# Minibinder mutations against a J domain-containing protein

The target is a J domain-containing protein from Sphingomonadaceae, possibly a single domain of it.

Target sequence: MIKLIFFGALLYALYYYGKRYIAVPGTMGKSEAAKLLGLSSDASSYAVIDAHRRLITKVHPDAGGSVELASRINQARDVMLRP

Starting minibinder: SNEAAKAYTRMAEQLEALKGKSPKEVAEAVRRIYDGIPPSLPDARGIFTELAKGTEALAAEVEAGKEDELEAIEFINDMLNLTIYVLSQMAANN

Predicted starting complex, target first:
Amino acid sequence: MIKLIFFGALLYALYYYGKRYIAVPGTMGKSEAAKLLGLSSDASSYAVIDAHRRLITKVHPDAGGSVELASRINQARDVMLRP
Amino acid sequence: SNEAAKAYTRMAEQLEALKGKSPKEVAEAVRRIYDGIPPSLPDARGIFTELAKGTEALAAEVEAGKEDELEAIEFINDMLNLTIYVLSQMAANN
């Protein structure tokens, strides 16, 4: 209960106050992706998949998350897994 | 502005230093960061209001034995990473 309330309130605040600063030209650098996932830029594919799973479970629309933030988390996984 | 960008960067760095710390340590540190945010930065104040409230509530649950501490640390780390990302965007695109 508390974790869901905390997550929902924070996610809404991040969306509400942060949306105008998240200019999304469609590209995300590897450093930015690593930061979002809480990993080093040279993290293994396993670490990337694990971090993505933990975060996407929290932000997924079925769990009350933001579609926009979920899209950024998916993009970060793709950037970090790119050869 | 340049001053706002510096402030957002500093706040992101302060949060980065909190990763892995106990929920109580994080809650106390977040409250201190919030108390130092000037009214000229209302977006940061809004974000840190919810970060402070959430970390304080979760820390209280851990102290009461209602939440596992290691799970709470991991959850807080994820919340910090999301906040750090947004602050970094605010610094870069201010």

Every structure here, and every gain, loss or unchanged result, is computed rather than measured.

## 1. F75E

The starting design is the first baseline. Its Phe75 lies against the target's Lys3, Phe6, Phe7 and Lys58. How does F75E compare?

Prediction: The mutant ranks higher and becomes the baseline. Glu75 still touches the target's Phe7 and forms a salt bridge with Lys58. An acid probably suits this lysine-flanked spot better than an aromatic ring.

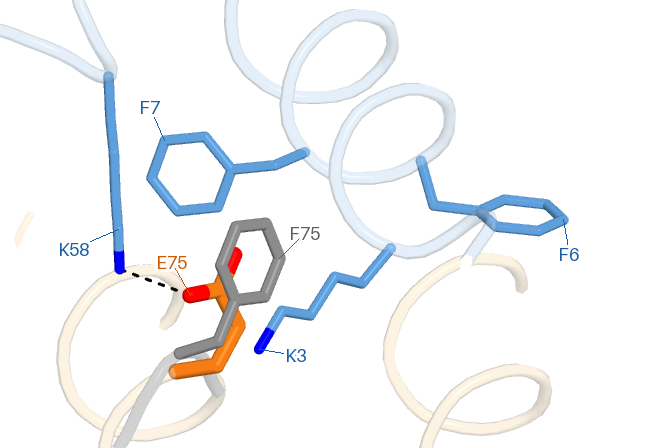
F75E with target Lys3, Phe6, Phe7 and Lys58, showing the old side chain in gray, the new one in orange and target residues in blue. Here and below, any dashes link polar atoms that lie close in one sampled model; the text goes by what most predictions agree on, which may be fewer bonds.

## 2. M79P and T83V

Binder Met79 contacts the target's Phe7 and Leu10, and binder Thr83 contacts Leu14. What do M79P and T83V do together?

Prediction: The modelled interface improves, and both mutations are carried forward. Pro79 meets the target's Phe6, Phe7 and Leu10, while Val83 rests on Leu10. Binder Leu51 and Thr55 also reach Phe6, replacing Lys53 and Ala57 there. Compact nonpolar side chains may let this greasy patch sit closer.

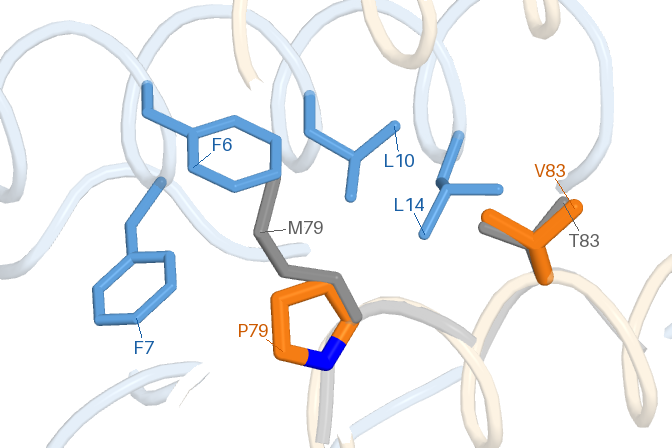
M79P and T83V with target Phe6, Phe7, Leu10 and Leu14.

## 3. E67W, P79I, L82E and N93F

Binder Glu67 pairs with the target's Lys3, Pro79 sits on Phe6, Phe7 and Leu10, Leu82 touches Val59 and Leu69, and Asn93 hydrogen-bonds to the Tyr21 backbone. How does a mutant with E67W, P79I, L82E and N93F fare?

Prediction: It ranks far lower, with no reliable binding arrangement, so the baseline stays. Burying an acid at binder position 82 could be costly, as could removing the salt bridge and hydrogen bond, but no single cause is isolated.

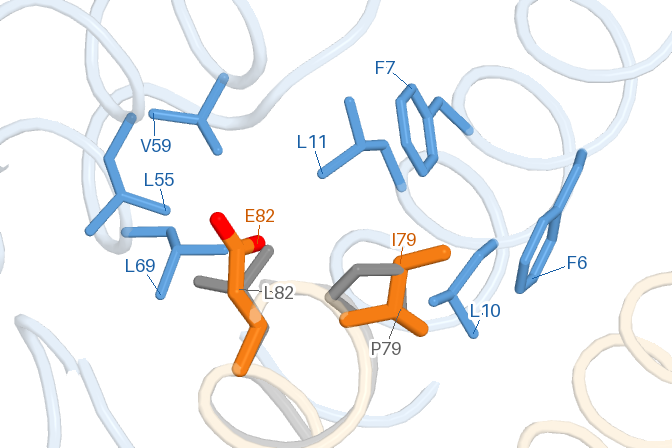
L82E and P79I, laid onto the baseline's pose, with target Phe6, Phe7, Leu10, Leu11, Leu55, Val59 and Leu69.

## 4. G46M, N81L, V83M and M90W

Binder Gly46 grazes the target's Ala13 and Tyr17, and Asn81 grazes Lys35, Leu36 and Gly38. Binder Val83 lies on Leu10 and Met90 on Tyr21. What follows from G46M, N81L, V83M and M90W?

Prediction: The set is predicted to be very harmful and is dropped. The binder cannot be placed on the target with confidence. The added bulk may crowd the interface, though the responsible position is unknown.

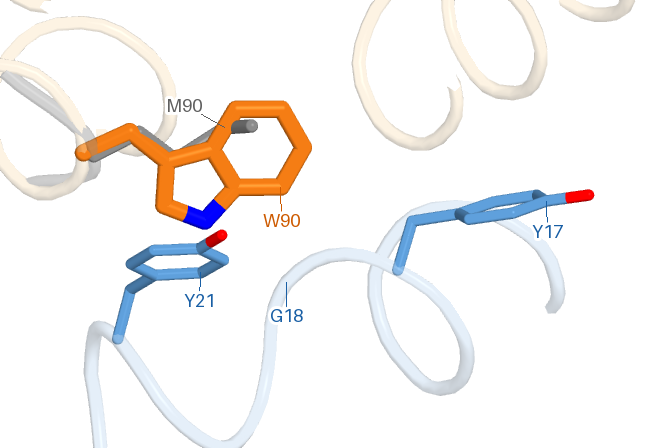
M90W, superimposed on the baseline's pose, with target Tyr17, Gly18 and Tyr21.

## 5. E71D, E75F, P79M and Q89E

Binder Glu71 forms a salt bridge with the target's Lys3, which Glu75 also touches. Binder Pro79 covers Phe6, Phe7 and Leu10, and Gln89 contacts Tyr21 and Ile22 while hydrogen-bonding to Glu32. Where do E71D, E75F, P79M and Q89E leave the design?

Prediction: The modelled interface deteriorates sharply, and the baseline stands. Binder Phe75 and Met79 find packing partners, but the shorter Asp71 hardly reaches the target's Lys3 and Glu89 loses the hydrogen bond. Binder Tyr85 also stops packing against Glu32 and Arg72. Weakened polar pairing probably contributes.

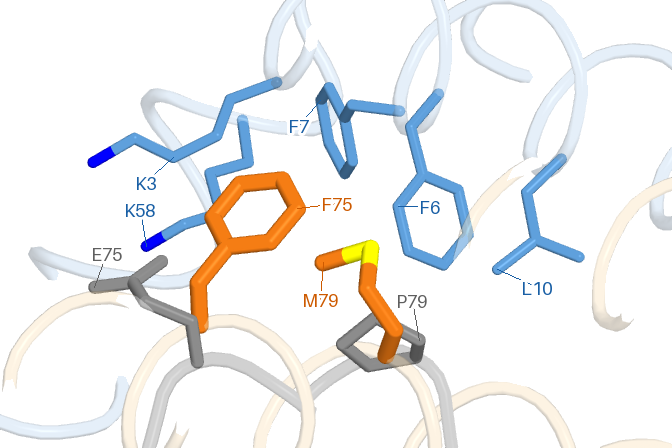
P79M and E75F with target Lys3, Phe6, Phe7, Leu10 and Lys58.

## 6. V86A

Binder Val86 rests on the target's Leu14. What is the effect of V86A?

Prediction: This mutant ranks lower and is set aside. Ala86 only brushes the target's Leu14 and Ile22, suggesting that valine's branched side chain fills space that a methyl group cannot.

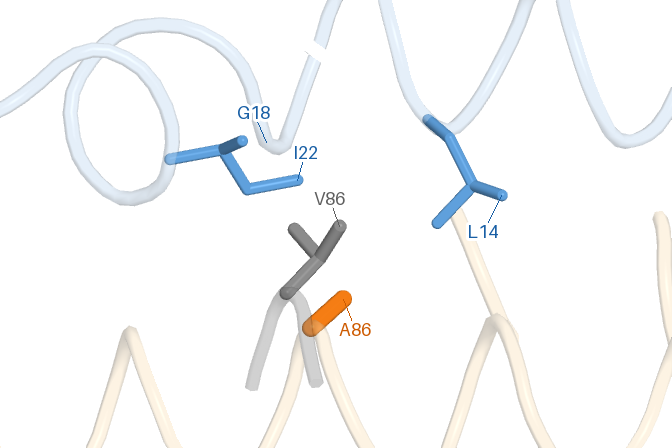
V86A with target Leu14, Gly18 and Ile22.

## 7. A57P

Ala57, in the binder's third helix, touches the target's Ile2. How does A57P affect the design?

Prediction: The mutation is predicted to be harmful, so alanine stays. Pro57 makes no lasting target contact, and binder Leu82 loses the target's Val59. Proline lacks a backbone amide hydrogen and may distort this stretch of helix.

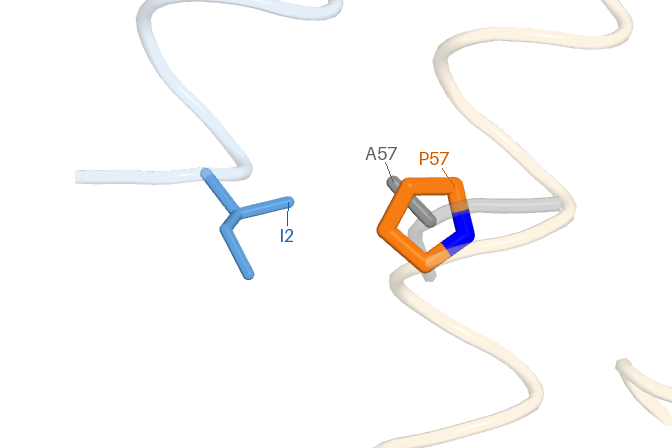
A57P with target Ile2.

## 8. N81P

Asn81, in the binder's fourth helix, lightly touches the target's Lys35, Leu36 and Gly38. What happens with N81P?

Prediction: The mutant ranks much lower and is not kept. Pro81 settles against the target's Leu37 and Gly38, but contacts shift elsewhere: binder Glu50 loses Leu10, Asp78 loses Leu55, and Leu82 trades Val59 for Ile73. Proline here may bend the main binding helix out of register.

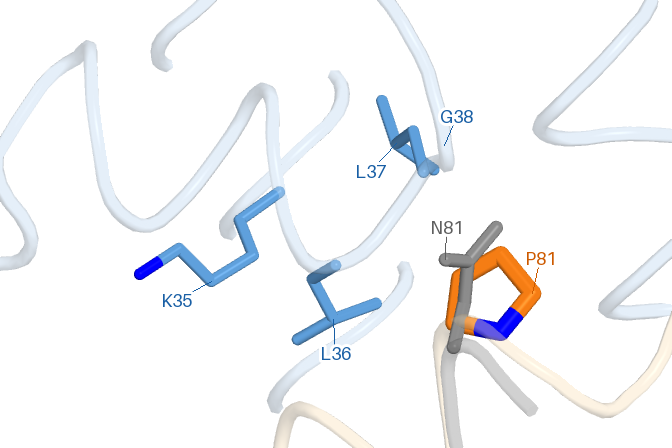
N81P with target Lys35, Leu36, Leu37 and Gly38.

## 9. T55V

Binder Thr55 lies against the target's Phe6. How does T55V compare?

Prediction: The mutation is predicted to be harmless but brings no clear gain, so the baseline keeps threonine. Val55 holds the same contact, and binder Leu82 picks up the target's Leu55. The two side chains have similar shapes, which seems to matter more here than the hydroxyl group.

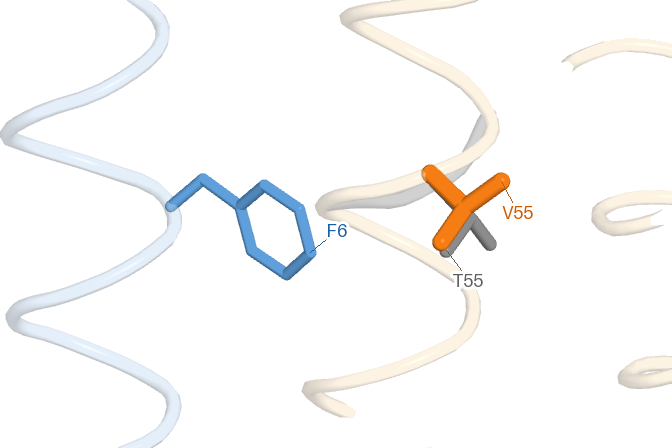
T55V with target Phe6.

## 10. P79M

Binder Pro79 nestles against the target's Phe6, Phe7 and Leu10. What does P79M do on its own?

Prediction: The modelled interface deteriorates, and proline is retained. Met79 keeps the target's Phe7 and Leu10 but loses Phe6, as do binder Leu51 and Thr55. This isolates a benefit of Pro79, whose compact ring probably lets its neighbours close around Phe6.

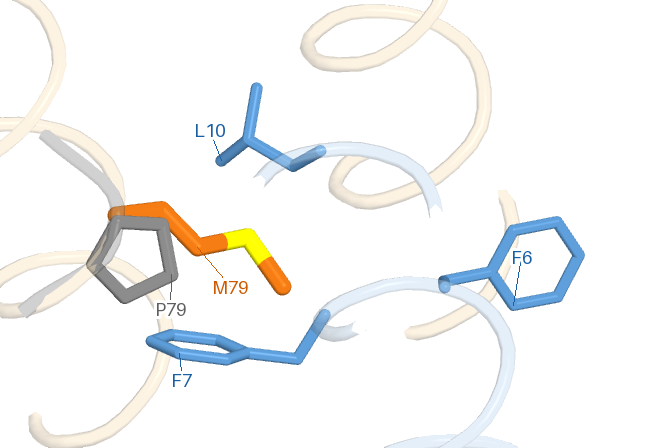
P79M with target Phe6, Phe7 and Leu10.

## 11. N94L

Asn94, the binder's last residue, makes only glancing contact with the target's Tyr21. What comes of N94L?

Prediction: The mutant ranks lower, leaving the baseline in place. Leu94 touches the target's Tyr21 just as faintly, so the contacts do not explain the drop.

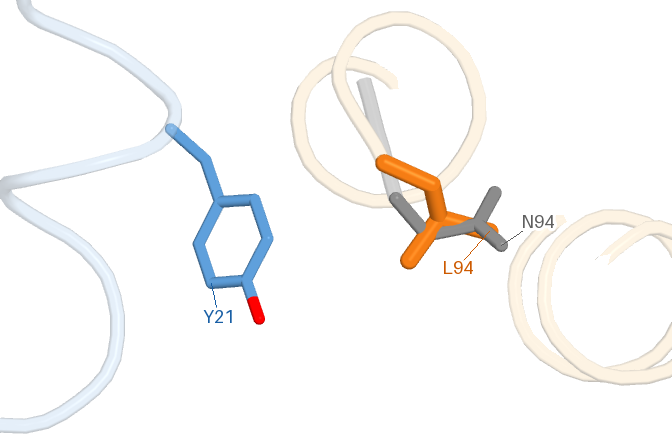
N94L with target Tyr21.

## 12. E16W, R32K, N77D and S88E

Binder Glu16 skims the target's Lys35, while binder Arg32, Asn77 and Ser88 have no consistent target partners. How does the design respond to E16W, R32K, N77D and S88E?

Prediction: It ranks higher, and all four mutations enter the baseline. Trp16 lies against the target's Lys35, and Glu88 forms a salt bridge with it. Binder Asp77 grazes Gly38, and binder Lys32 stays off the interface. Engaging both the lysine's hydrocarbon stem and its charged tip is a plausible reason, though no mutation is tested alone.

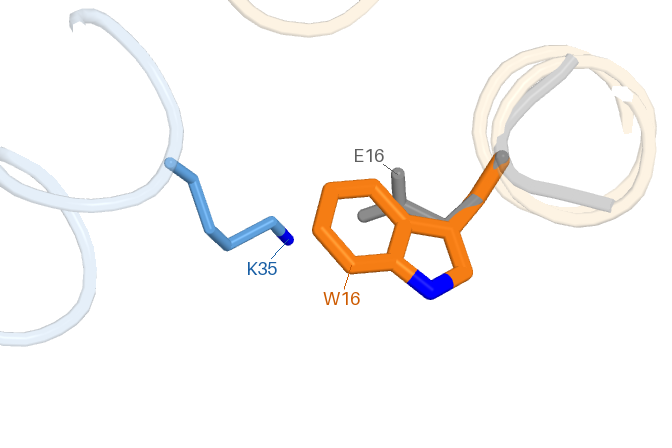
E16W with target Lys35.

## 13. D77N, M90E, N93L and N94S

Binder Asp77 grazes the target's Gly38. Binder Met90 and Asn93 lie against Tyr21, Asn93 also hydrogen-bonds to its backbone, and Asn94 brushes it. What is the result of D77N, M90E, N93L and N94S?

Prediction: The modelled interface deteriorates greatly, so none is adopted. Glu90 still touches the target's Tyr21, and Leu93 meets Tyr21 and Val24, but the backbone hydrogen bond is gone. Binder Asn77 and Ser94 have no steady partners. The lost bond and the charge beside the aromatic ring may both hurt.

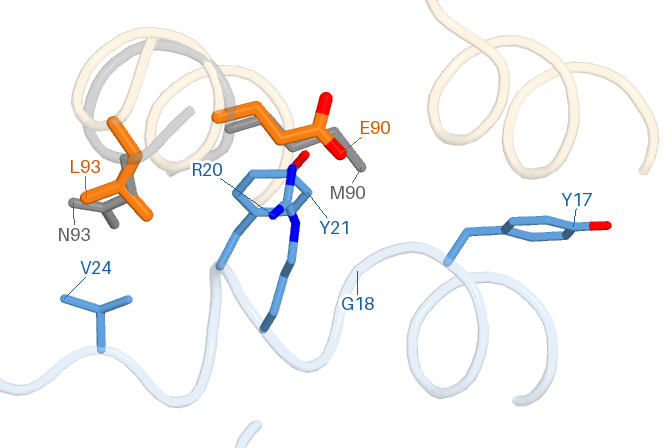
N93L and M90E with target Tyr17, Gly18, Arg20, Tyr21 and Val24.

## 14. Q89E and M90F

Binder Gln89 and Met90 both contact the target's Tyr21, and Gln89 hydrogen-bonds to Glu32. How do Q89E and M90F fare?

Prediction: The pair is predicted to be strongly harmful, and the baseline holds. Phe90 spreads over the target's Tyr17, Gly18 and Tyr21, but Glu89, now touching Ile22, brings a negative charge close to Glu32. Repulsion in place of a hydrogen bond is a likely cause, although the larger ring may contribute.

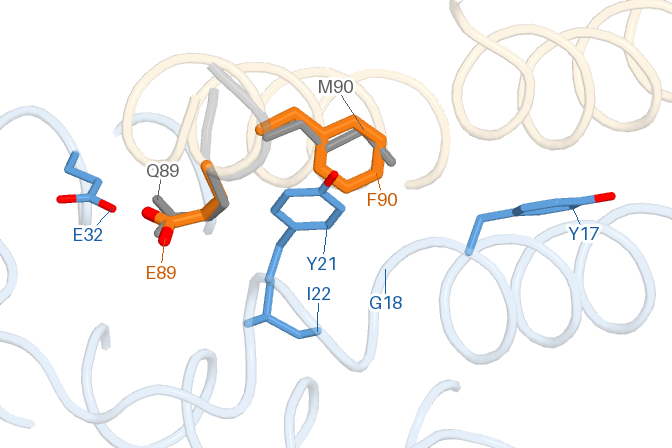
Q89E and M90F with target Tyr17, Gly18, Tyr21, Ile22 and Glu32.

## 15. D43L, E61Y, E67Q and Q89K

Binder Asp43 touches the target's Tyr17 and hydrogen-bonds to Tyr21, Glu61 contacts Ile2, Glu67 pairs with Lys3, and Gln89 touches Tyr21 and hydrogen-bonds to Glu32. What do D43L, E61Y, E67Q and Q89K do?

Prediction: The mutant ranks far lower and is discarded. Lys89 forms a salt bridge with the target's Glu32, and Tyr61 keeps Ile2. However, binder Leu43 and Asn93 make no hydrogen bonds to Tyr21, Gln67 loses Lys3, and Leu82 loses Leu55 and Val59. These losses may outweigh the new charge pair.

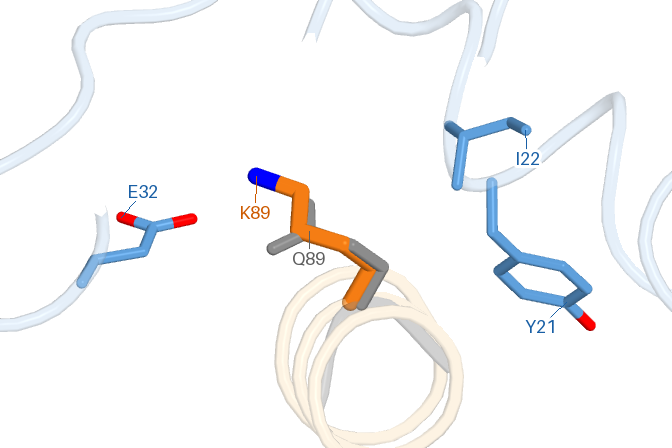
Q89K with target Tyr21, Ile22 and Glu32.

## 16. D78E

Binder Asp78 forms salt bridges with the target's Arg54 and Lys58 and touches Leu55. What difference does D78E make?

Prediction: The effect is about neutral, and aspartate stays. Glu78 keeps the target's Leu55 and the Lys58 salt bridge, though it no longer pairs with Arg54. Either acid appears to suit this basic patch.

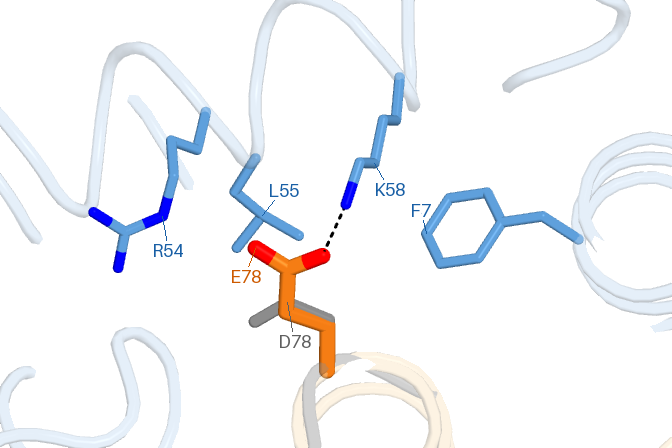
D78E with target Phe7, Arg54, Leu55 and Lys58.

## The final design

The best design is mutant 12, carrying E16W, R32K, F75E, N77D, M79P, T83V and S88E. It ranks far higher than the start, and its interface is predicted with confidence.

Final sequence: SNEAAKAYTRMAEQLWALKGKSPKEVAEAVRKIYDGIPPSLPDARGIFTELAKGTEALAAEVEAGKEDELEAIEEIDDPLNLVIYVLEQMAANN

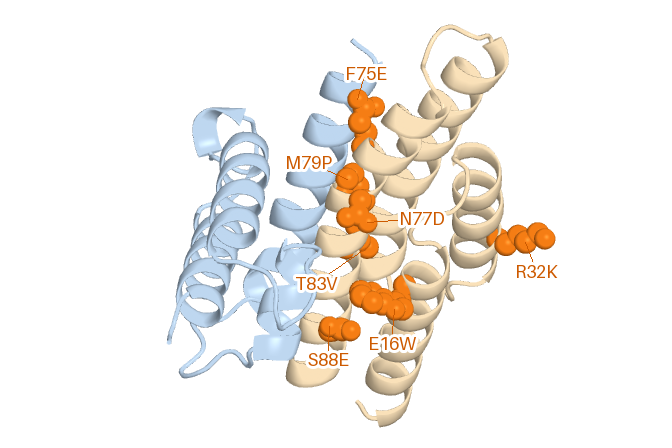
The final complex, with the target in pale blue, the binder in pale orange and side chains that differ from the start as orange spheres.

## What this target wants from a binder

The predictions favor closely fitted, largely nonpolar side chains against the target's Phe6, Phe7, Leu10 and Leu14. The binder supplies Ile47, Leu51, Pro79, Val83 and Val86, with threonine or valine at 55. Nearby, binder Leu82 covers the target's Leu55, Val59 and Leu69, and Tyr85 lies against Met28, Glu32, Leu36 and Arg72.

Around this core, they favor acids facing the target's basic residues: binder Glu67, Glu71 and Glu75 at Lys3, aspartate or glutamate at 78 near Lys58, and Glu88 at Lys35, alongside Trp16. The best design also keeps binder Met90 on the target's Tyr21 and hydrogen bonds from Asp43 and Asn93 to Tyr21 and from Gln89 to Glu32.

In the binder, the predictions argue against phenylalanine at 75, methionine at 79, alanine at 86, leucine at 94, and proline at 57 or 81, despite its benefit at 79. Charge at 82, 89 or 90 and extra bulk at 46, 83 or 90 also look unfavorable, but that evidence comes only from combined mutations.